The target was an addiction module toxin of the HicA family from a Dehalococcoidia bacterium.

Target sequence: MGQRLPRVSWRECNKVLKRDGWYEVRQSGDHHHYAHPSKLGLVTIPEQVTLAMPLLKSVLKQAAISNEQFIKLLKGRD

Starting nanobody (VHH), numbered sequentially rather than by an antibody scheme: QVQLVESGGGLVQAGDSLRLSCAASGRTDDIIYVAWFRQAPGKEREFVAAIIWKVGVPYYADSVRGRFTISKDNAKNTVNLRMNSLKSEDTAIYYCAALVDPYGGNYVDPSDYDYWGQGTQVTVSS

Predicted starting complex, target first:
Amino acid sequence: MGQRLPRVSWRECNKVLKRDGWYEVRQSGDHHHYAHPSKLGLVTIPEQVTLAMPLLKSVLKQAAISNEQFIKLLKGRD
Amino acid sequence: QVQLVESGGGLVQAGDSLRLSCAASGRTDDIIYVAWFRQAPGKEREFVAAIIWKVGVPYYADSVRGRFTISKDNAKNTVNLRMNSLKSEDTAIYYCAALVDPYGGNYVDPSDYDYWGQGTQVTVSS
């Protein structure tokens, strides 16, 4: 269920990352960098009004967030 | 750009506790992780513990989990490693390191760390 990713802004993606437990740990220009207390590596989001779909898919892969979980987290704090 | 100075090493007996400190100076706002690595004679540097500089979230190697505690003193820009229940296999030179490159985010890999302290010897006698 929920295999199709919606088009989202960088701000919406930032909210999803934070709801999944990621912390913004640095900003380099318009790039935001995140770390997680139990997941290895950093994730980076550029400030795009609408994230390109290949970029969003790469971010979710790096963050180990399924499409289903992404959709749940996107709607979880309305 | 970032300078790190370790202190607190020494000779202790098995079962004892010891506290290492790592004072950071320079461009400390650039730091993503501070970590402790250790190196026993003839071995490669191995990960001990790391902390996210900005938010204070800790990580531990399995070999030290439950015995060691990493923490940050924000007022002093100092990262501390409290080592409890020390064992002879904890004998090593302990190095403090800082990772500032947002694209080298493997906190367990010493090659991702940009700045290093001089090291401090910890010797645990049985």

All structures and outcomes described here were computed, and none was measured in a laboratory.

## Design 1

Ile52Trp replaced a binder CDR2 residue that lay against target Val25. The variant was predicted to be a poorer binder than the starting design and was set aside. It gave no reliable pose, so the contacts offered no explanation for the loss in this sequence background.

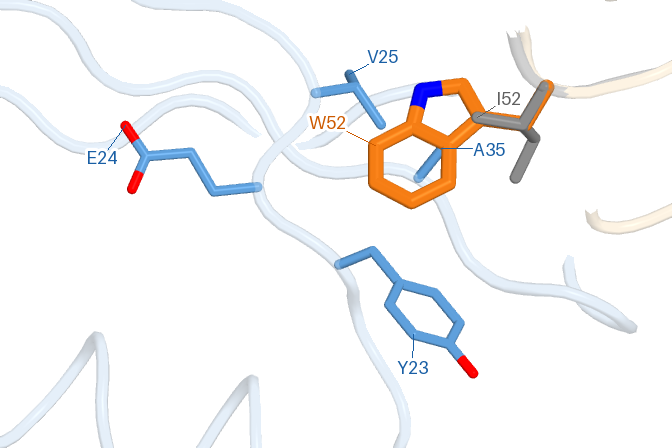
Ile52Trp laid onto the starting pose near target Tyr23, Glu24, Val25 and Ala35, with the old side chain gray, the new one orange and target residues blue. The close-ups each come from a single predicted structure, whose polar contacts are dashed; only those that persist from model to model count as bonds in the text.

## Design 2

Tyr103Trp and Tyr107Gln altered CDR3, where Tyr103 had touched target His33 and Tyr107 target Leu40. The variant was expected to bind more avidly than the starting design, and both mutations were kept. Trp103 spread across target His31, His33 and Thr44, while Gln107 stayed against Leu40 and hydrogen-bonded to the target backbone at Lys39 and Gly41. A broader ring on the strands and an amide at the loop plausibly outweighed the loss of binder Asp30's salt bridge to target Arg26, although neither mutation could be credited alone.

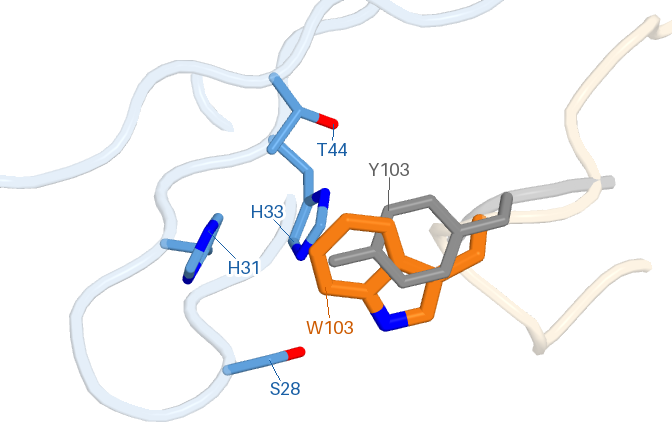
Tyr103Trp with target Ser28, His31, His33 and Thr44.

## Design 3

Val57Ile lengthened a CDR2 side chain that contacted target Tyr23 and Pro37. Introducing it raised predicted binding, and this became the best design so far. Ile57 had the same partners, and binder Tyr33 gained contact with target Leu42. The extra methylene probably filled the space beside the two target rings more closely.

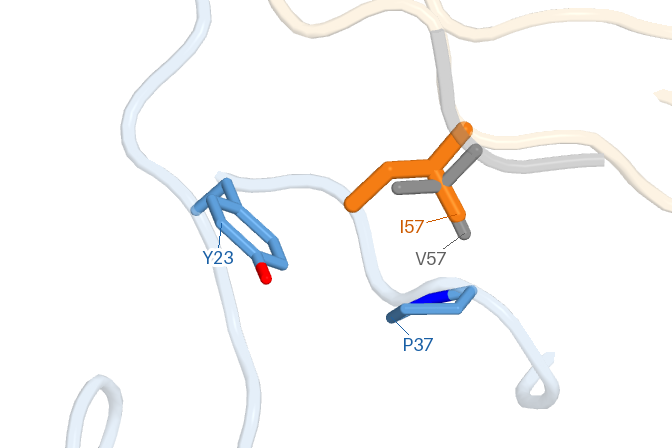
Val57Ile with target Tyr23 and Pro37.

## Design 4

Ile57Val and Trp103Tyr restored two starting residues. Ile57 had rested on target Tyr23 and Pro37, and Trp103 on target His31, His33 and Thr44. The computed verdict was impaired binding, and Design 3 was retained. Val57 kept its partners, but Tyr103 reached only His33. Reduced burial was a likely cause, though its division between the two sites was unresolved.

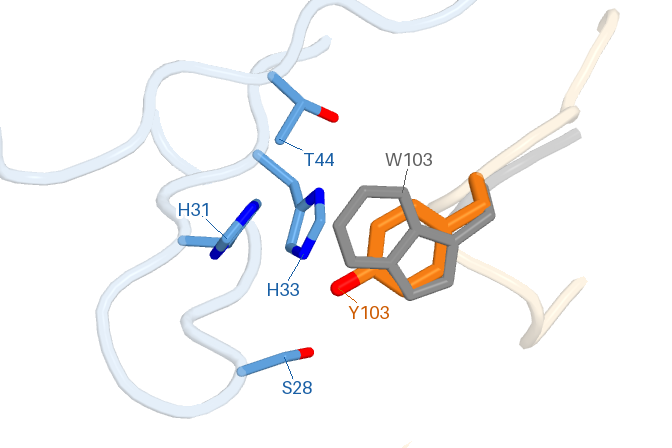
Trp103Tyr with target Ser28, His31, His33 and Thr44.

## Design 5

Tyr59Thr and Val100Glu were introduced together. Tyr59 had lain against target Ser38 and Leu40, and the backbone of Val100 had hydrogen-bonded to target Arg26. Predicted recognition of the target was poorer than with Design 3, and the pair was dropped. Thr59 exchanged the ring's packing for a hydrogen bond to the target backbone at Pro37. Glu100 preserved the backbone bond but formed no salt bridge with Arg26, so its charge apparently offered little compensation.

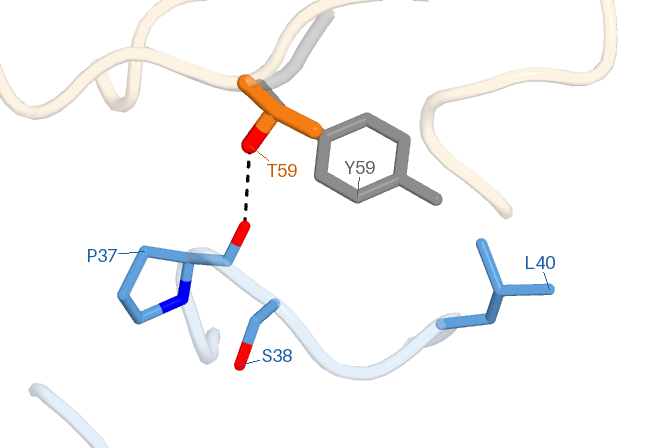
Tyr59Thr with target Pro37, Ser38 and Leu40.

## Design 6

Ile52Tyr and Pro58Ala changed CDR2, where Ile52 now contacted target Ala35 and Pro58 only grazed target Pro37. Carrying both, the binder formed a much weaker predicted interaction than Design 3, and neither was kept. No dependable pose emerged. The tyrosine may have fitted poorly, or removing the proline may have loosened the binder's local structure, but these possibilities could not be separated.

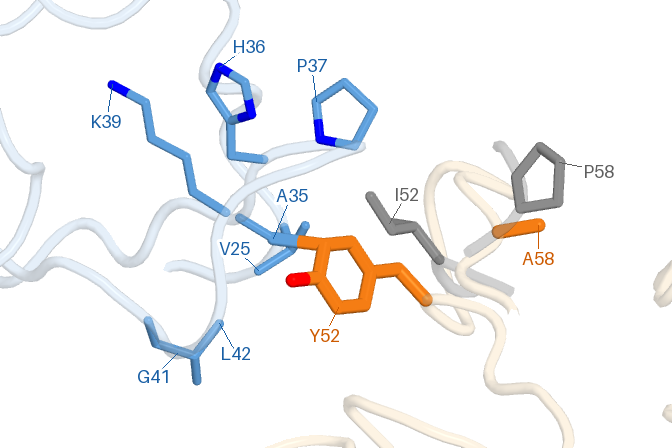
Ile52Tyr and Pro58Ala with target residues including Val25, Ala35, His36 and Pro37.

## Design 7

Gly105Leu added a side chain to a CDR3 residue that shared a backbone-to-backbone hydrogen bond with target Leu42. The variant was predicted to be a far poorer binder than Design 3 and was discarded. The bond disappeared, Leu105 merely brushed target Gly41 and Leu42, and binder Tyr33 lost contact with Leu42. Glycine's small size and conformational freedom probably allowed the two backbones to meet.

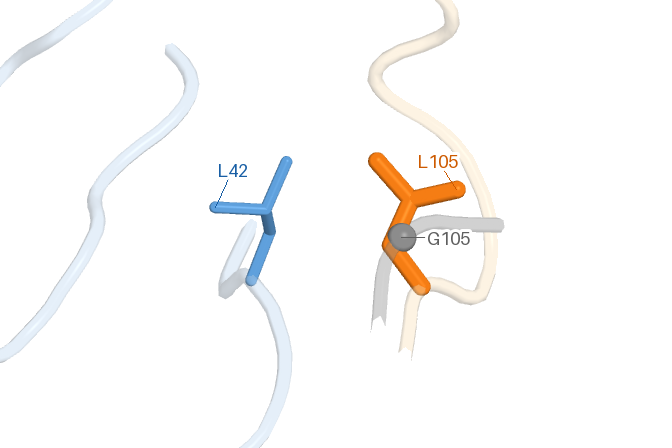
Gly105Leu with target Leu42.

## Design 8

Val108Pro replaced a CDR3 residue in contact with target Leu40. The variant was expected to bind less avidly than Design 3, which remained the best design so far. Pro108 still met Leu40, but binder Tyr33 shifted toward target Leu40 and Gly41, and both it and binder Ile52 left target Ala35. The proline's backbone constraint may have tilted the binder into a less favorable position.

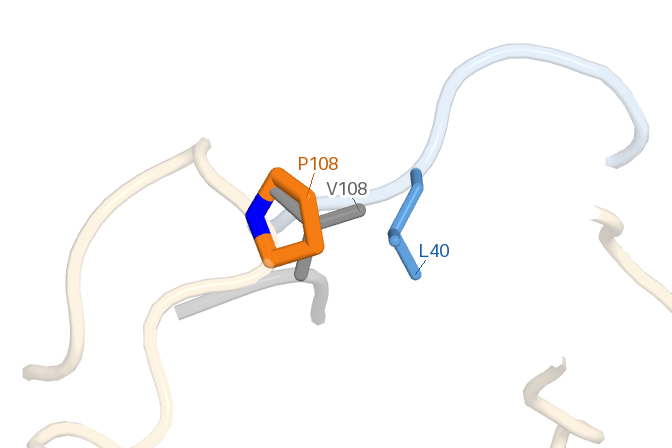
Val108Pro beside target Leu40, with the earlier binder laid onto the new pose.

## Design 9

Asp101Asn neutralized a CDR3 residue that had only marginal contact with target Leu42. Introducing it raised predicted binding over Design 3, and it was carried forward. Asn101 was equally peripheral, and binder Tyr33 lost contact with target Ala35, so the contacts did not explain the gain. A neutral amide may have better suited the conformation or partial burial of CDR3.

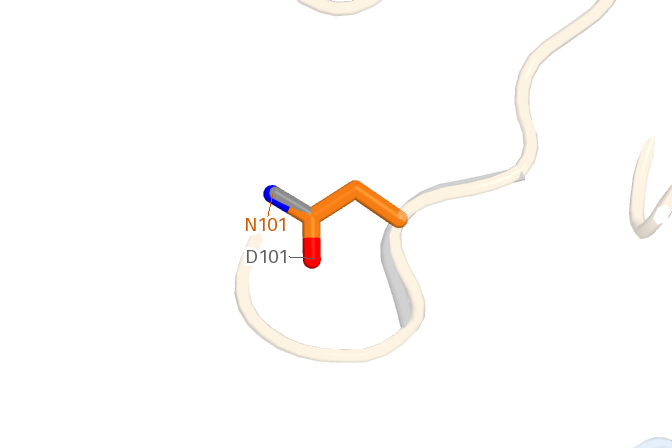
Asp101Asn, with no target residue close enough to be drawn.

## Design 10

Val108Pro was next applied to Design 9, again replacing a valine that rested on target Leu40. The computed verdict was severe impairment, and the valine was retained. Pro108 held the Leu40 contact and binder Tyr33 shifted as before, while binder Ile52, Lys54 and Val55 separated from target Ala35, Val25 and Tyr23, respectively. This again suggested that a local constraint in CDR3 displaced CDR2 from the target strands.

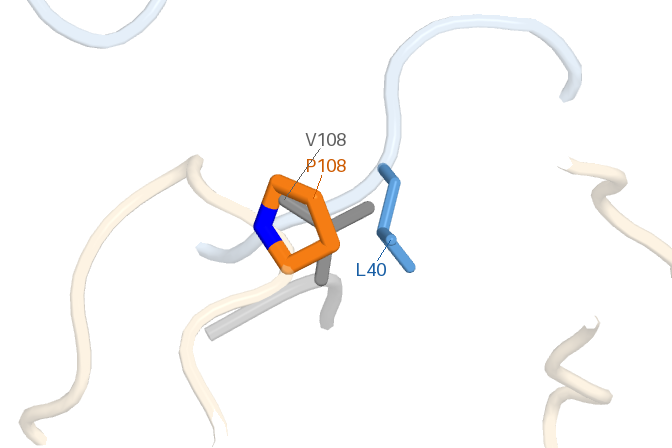
Val108Pro in the Asn101 background beside target Leu40, with the earlier binder laid onto the new pose.

## Design 11

Tyr33Glu replaced a CDR1 ring that lay against target Leu42. Predicted recognition was far poorer than with Design 9, and the mutation was rejected. The complex could not be modelled with confidence. A likely reason was that a carboxylate, which is costly to strip of water, made a poor neighbor for the hydrophobic leucine.

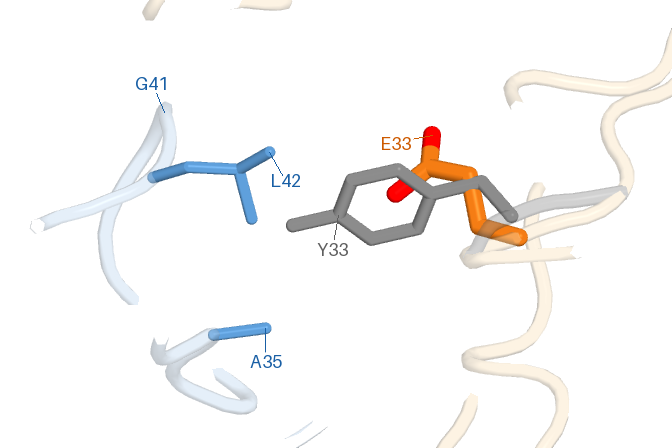
Tyr33Glu laid onto the earlier pose near target Ala35, Gly41 and Leu42.

## Design 12

Ile52Trp was combined with Asp109Asn. Ile52 had touched target Ala35, whereas Asp109 had no persistent target contact. Carrying both, the binder formed a stronger predicted interaction than Design 9 and became the best design so far.

Trp52 covered target Tyr23, Val25, Ala35, His36 and Pro37, taking over surface previously contacted by binder Lys54, Val55 and Ile57. Binder Tyr59 hydrogen-bonded to the target backbone at His36 and packed against Pro37, while Asn109 made no lasting contact. The broad indole plausibly suited this largely nonpolar patch, although its contribution was not isolated. The contrast with Design 1 suggested that its value depended on the other mutations present.

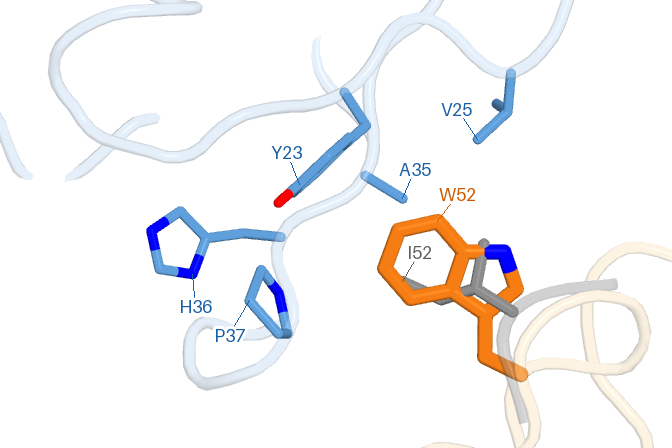
Ile52Trp with target Tyr23, Val25, Ala35, His36 and Pro37.

## Design 13

Asn101Leu placed a hydrophobic side chain where the asparagine had grazed target Leu42. The variant was predicted to be a poorer binder than Design 12 and was not kept. Leu101 found no stable partner, and neighboring Pro102 lost contact with target Arg26. Since asparagine had outperformed both aspartate and leucine, a neutral polar group probably supported the shape of CDR3 best.

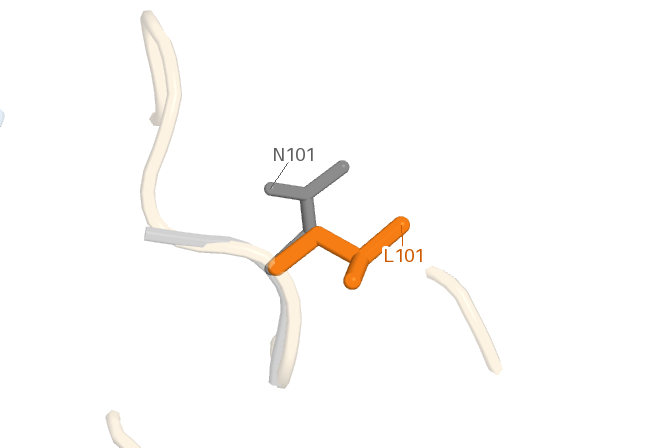
Asn101Leu, with no target residue near enough to be shown.

## Design 14

Pro102Ser and Gly105Ile altered CDR3. Pro102 had rested on target Arg26 and His33, and Gly105 had paired with the target backbone at Leu42. The variant was expected to bind much less avidly than Design 12 and was discarded. It yielded no trustworthy pose. By analogy with Design 7, bulk at position 105 probably obstructed backbone pairing, while the separate effect of losing the proline remained unknown.

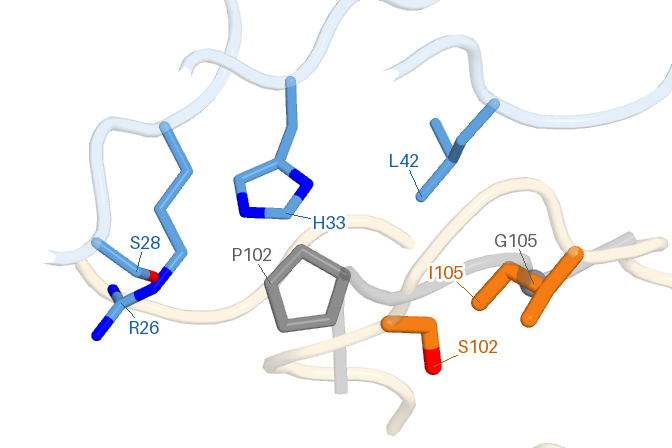
Pro102Ser and Gly105Ile with target Arg26, Ser28, His33 and Leu42.

## Design 15

Ile32Gly removed a CDR1 side chain that contacted target Arg26 and Leu42, and Leu99Phe enlarged a CDR3 residue that just reached target Leu42. Introducing them sharply lowered predicted binding, so Design 12 was retained. No reliable arrangement of the complex was obtained. Lost packing at position 32, crowding at position 99 or both could have disturbed the fit around Leu42.

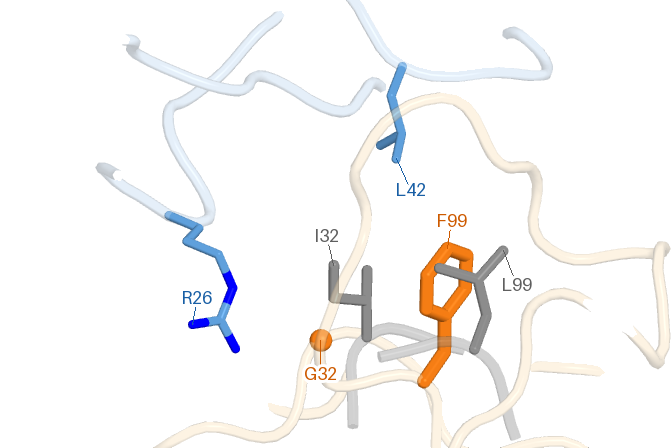
Ile32Gly and Leu99Phe with target Arg26 and Leu42.

## Design 16

Tyr59Ile was paired with Val100Pro. Tyr59 had contacted target Pro37 and hydrogen-bonded to the target backbone at His36, while Val100 had made its backbone bond to target Arg26. The computed verdict was a large impairment relative to Design 12, and both were dropped. The pose was too uncertain to interpret. Isoleucine lacks the flat ring of tyrosine, and proline restricts the backbone and removes its amide hydrogen, so either could have been responsible.

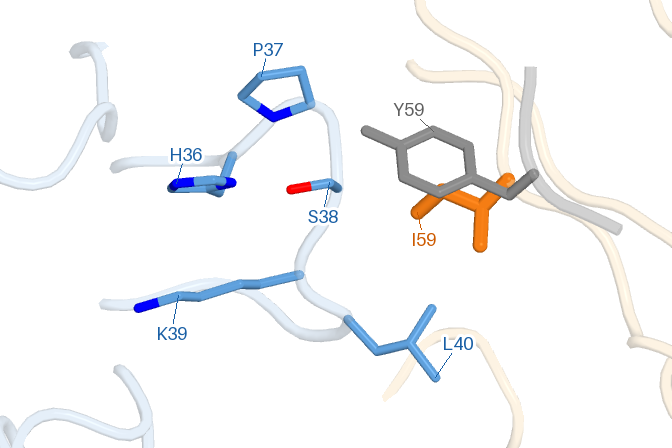
Tyr59Ile with the target loop from His36 to Leu40.

## Design 17

Leu99Phe alone replaced the binder leucine that lightly touched target Leu42. Predicted recognition was much poorer than with Design 12, and the leucine was kept. Phe99 packed against Leu42, but binder Ile32 lost that contact, and binder Tyr59 slid from target His36 and Pro37 to Ser38. The larger ring seemed to gain its contact by displacing others, and could account for much of the decline in Design 15.

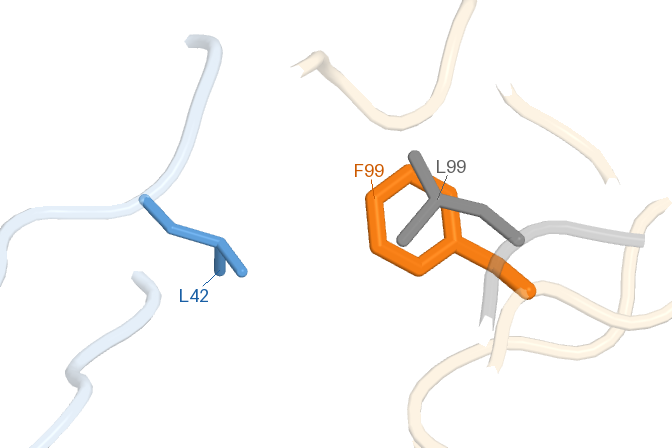
Leu99Phe with target Leu42.

## Design 18

Tyr59Phe removed the hydroxyl from the binder residue that hydrogen-bonded to the target backbone at His36 and lay against Pro37. Carrying it, the binder formed a predicted interaction that roughly matched that of Design 12, and the mutation was not adopted. Phe59 lost the hydrogen bond but packed against target Pro37 and Ser38, suggesting that the ring mattered more than the hydroxyl.

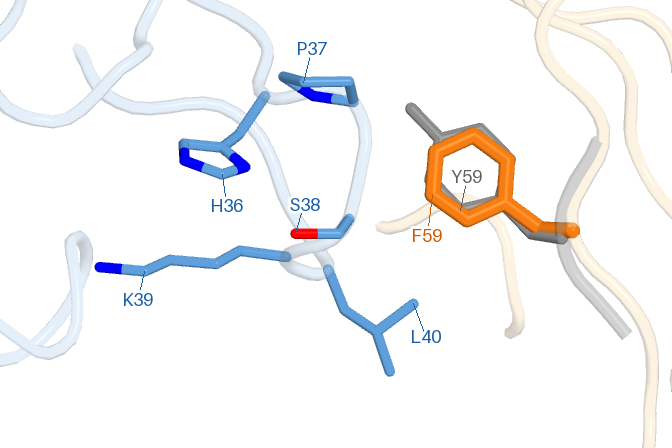
Tyr59Phe with the target loop from His36 to Leu40.

## Final design and target preferences

Design 12 was the best overall, with a confidently modelled interface and far better predicted binding than the starting nanobody. It carried Ile52Trp, Val57Ile, Asp101Asn, Tyr103Trp, Tyr107Gln and Asp109Asn.

Final sequence: QVQLVESGGGLVQAGDSLRLSCAASGRTDDIIYVAWFRQAPGKEREFVAAIWWKVGIPYYADSVRGRFTISKDNAKNTVNLRMNSLKSEDTAIYYCAALVNPWGGNQVNPSDYDYWGQGTQVTVSS

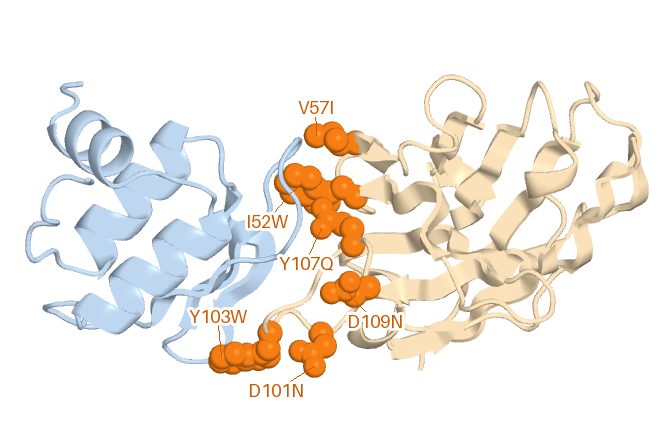
The final complex, with the target pale blue, the binder pale orange and side chains that differ from the start as orange spheres.

The predictions favored broad aromatic side chains over the target strands. Binder Trp103 covered target Ser28, His31, His33 and Thr44, and binder Trp52, in a suitable background, covered the patch from target Tyr23 and Val25 to Ala35, His36 and Pro37. Target Pro37 was further enclosed by isoleucine at binder position 57 and an aromatic ring, either tyrosine or phenylalanine, at position 59.

Along the target loop from Leu40 to Leu42, the predictions favored backbone hydrogen bonds from binder Gly105 and Gln107, with Val108 against Leu40 and Ile32 and Tyr33 against Leu42. Target Arg26 was held by the backbones of binder Asp30 and Val100 and by packing from Ile32 and Pro102, without a salt bridge. At the margin, neutral, polar asparagine was preferred at binder position 101.

The changes to avoid in the binder, according to the predictions, were a bulky residue at position 105, proline at 108, a negative charge at 33, phenylalanine at 99 and leucine at 101. Added bulk was favored where it covered open target surface and disfavored where it appeared to crowd the close fit around target Leu42.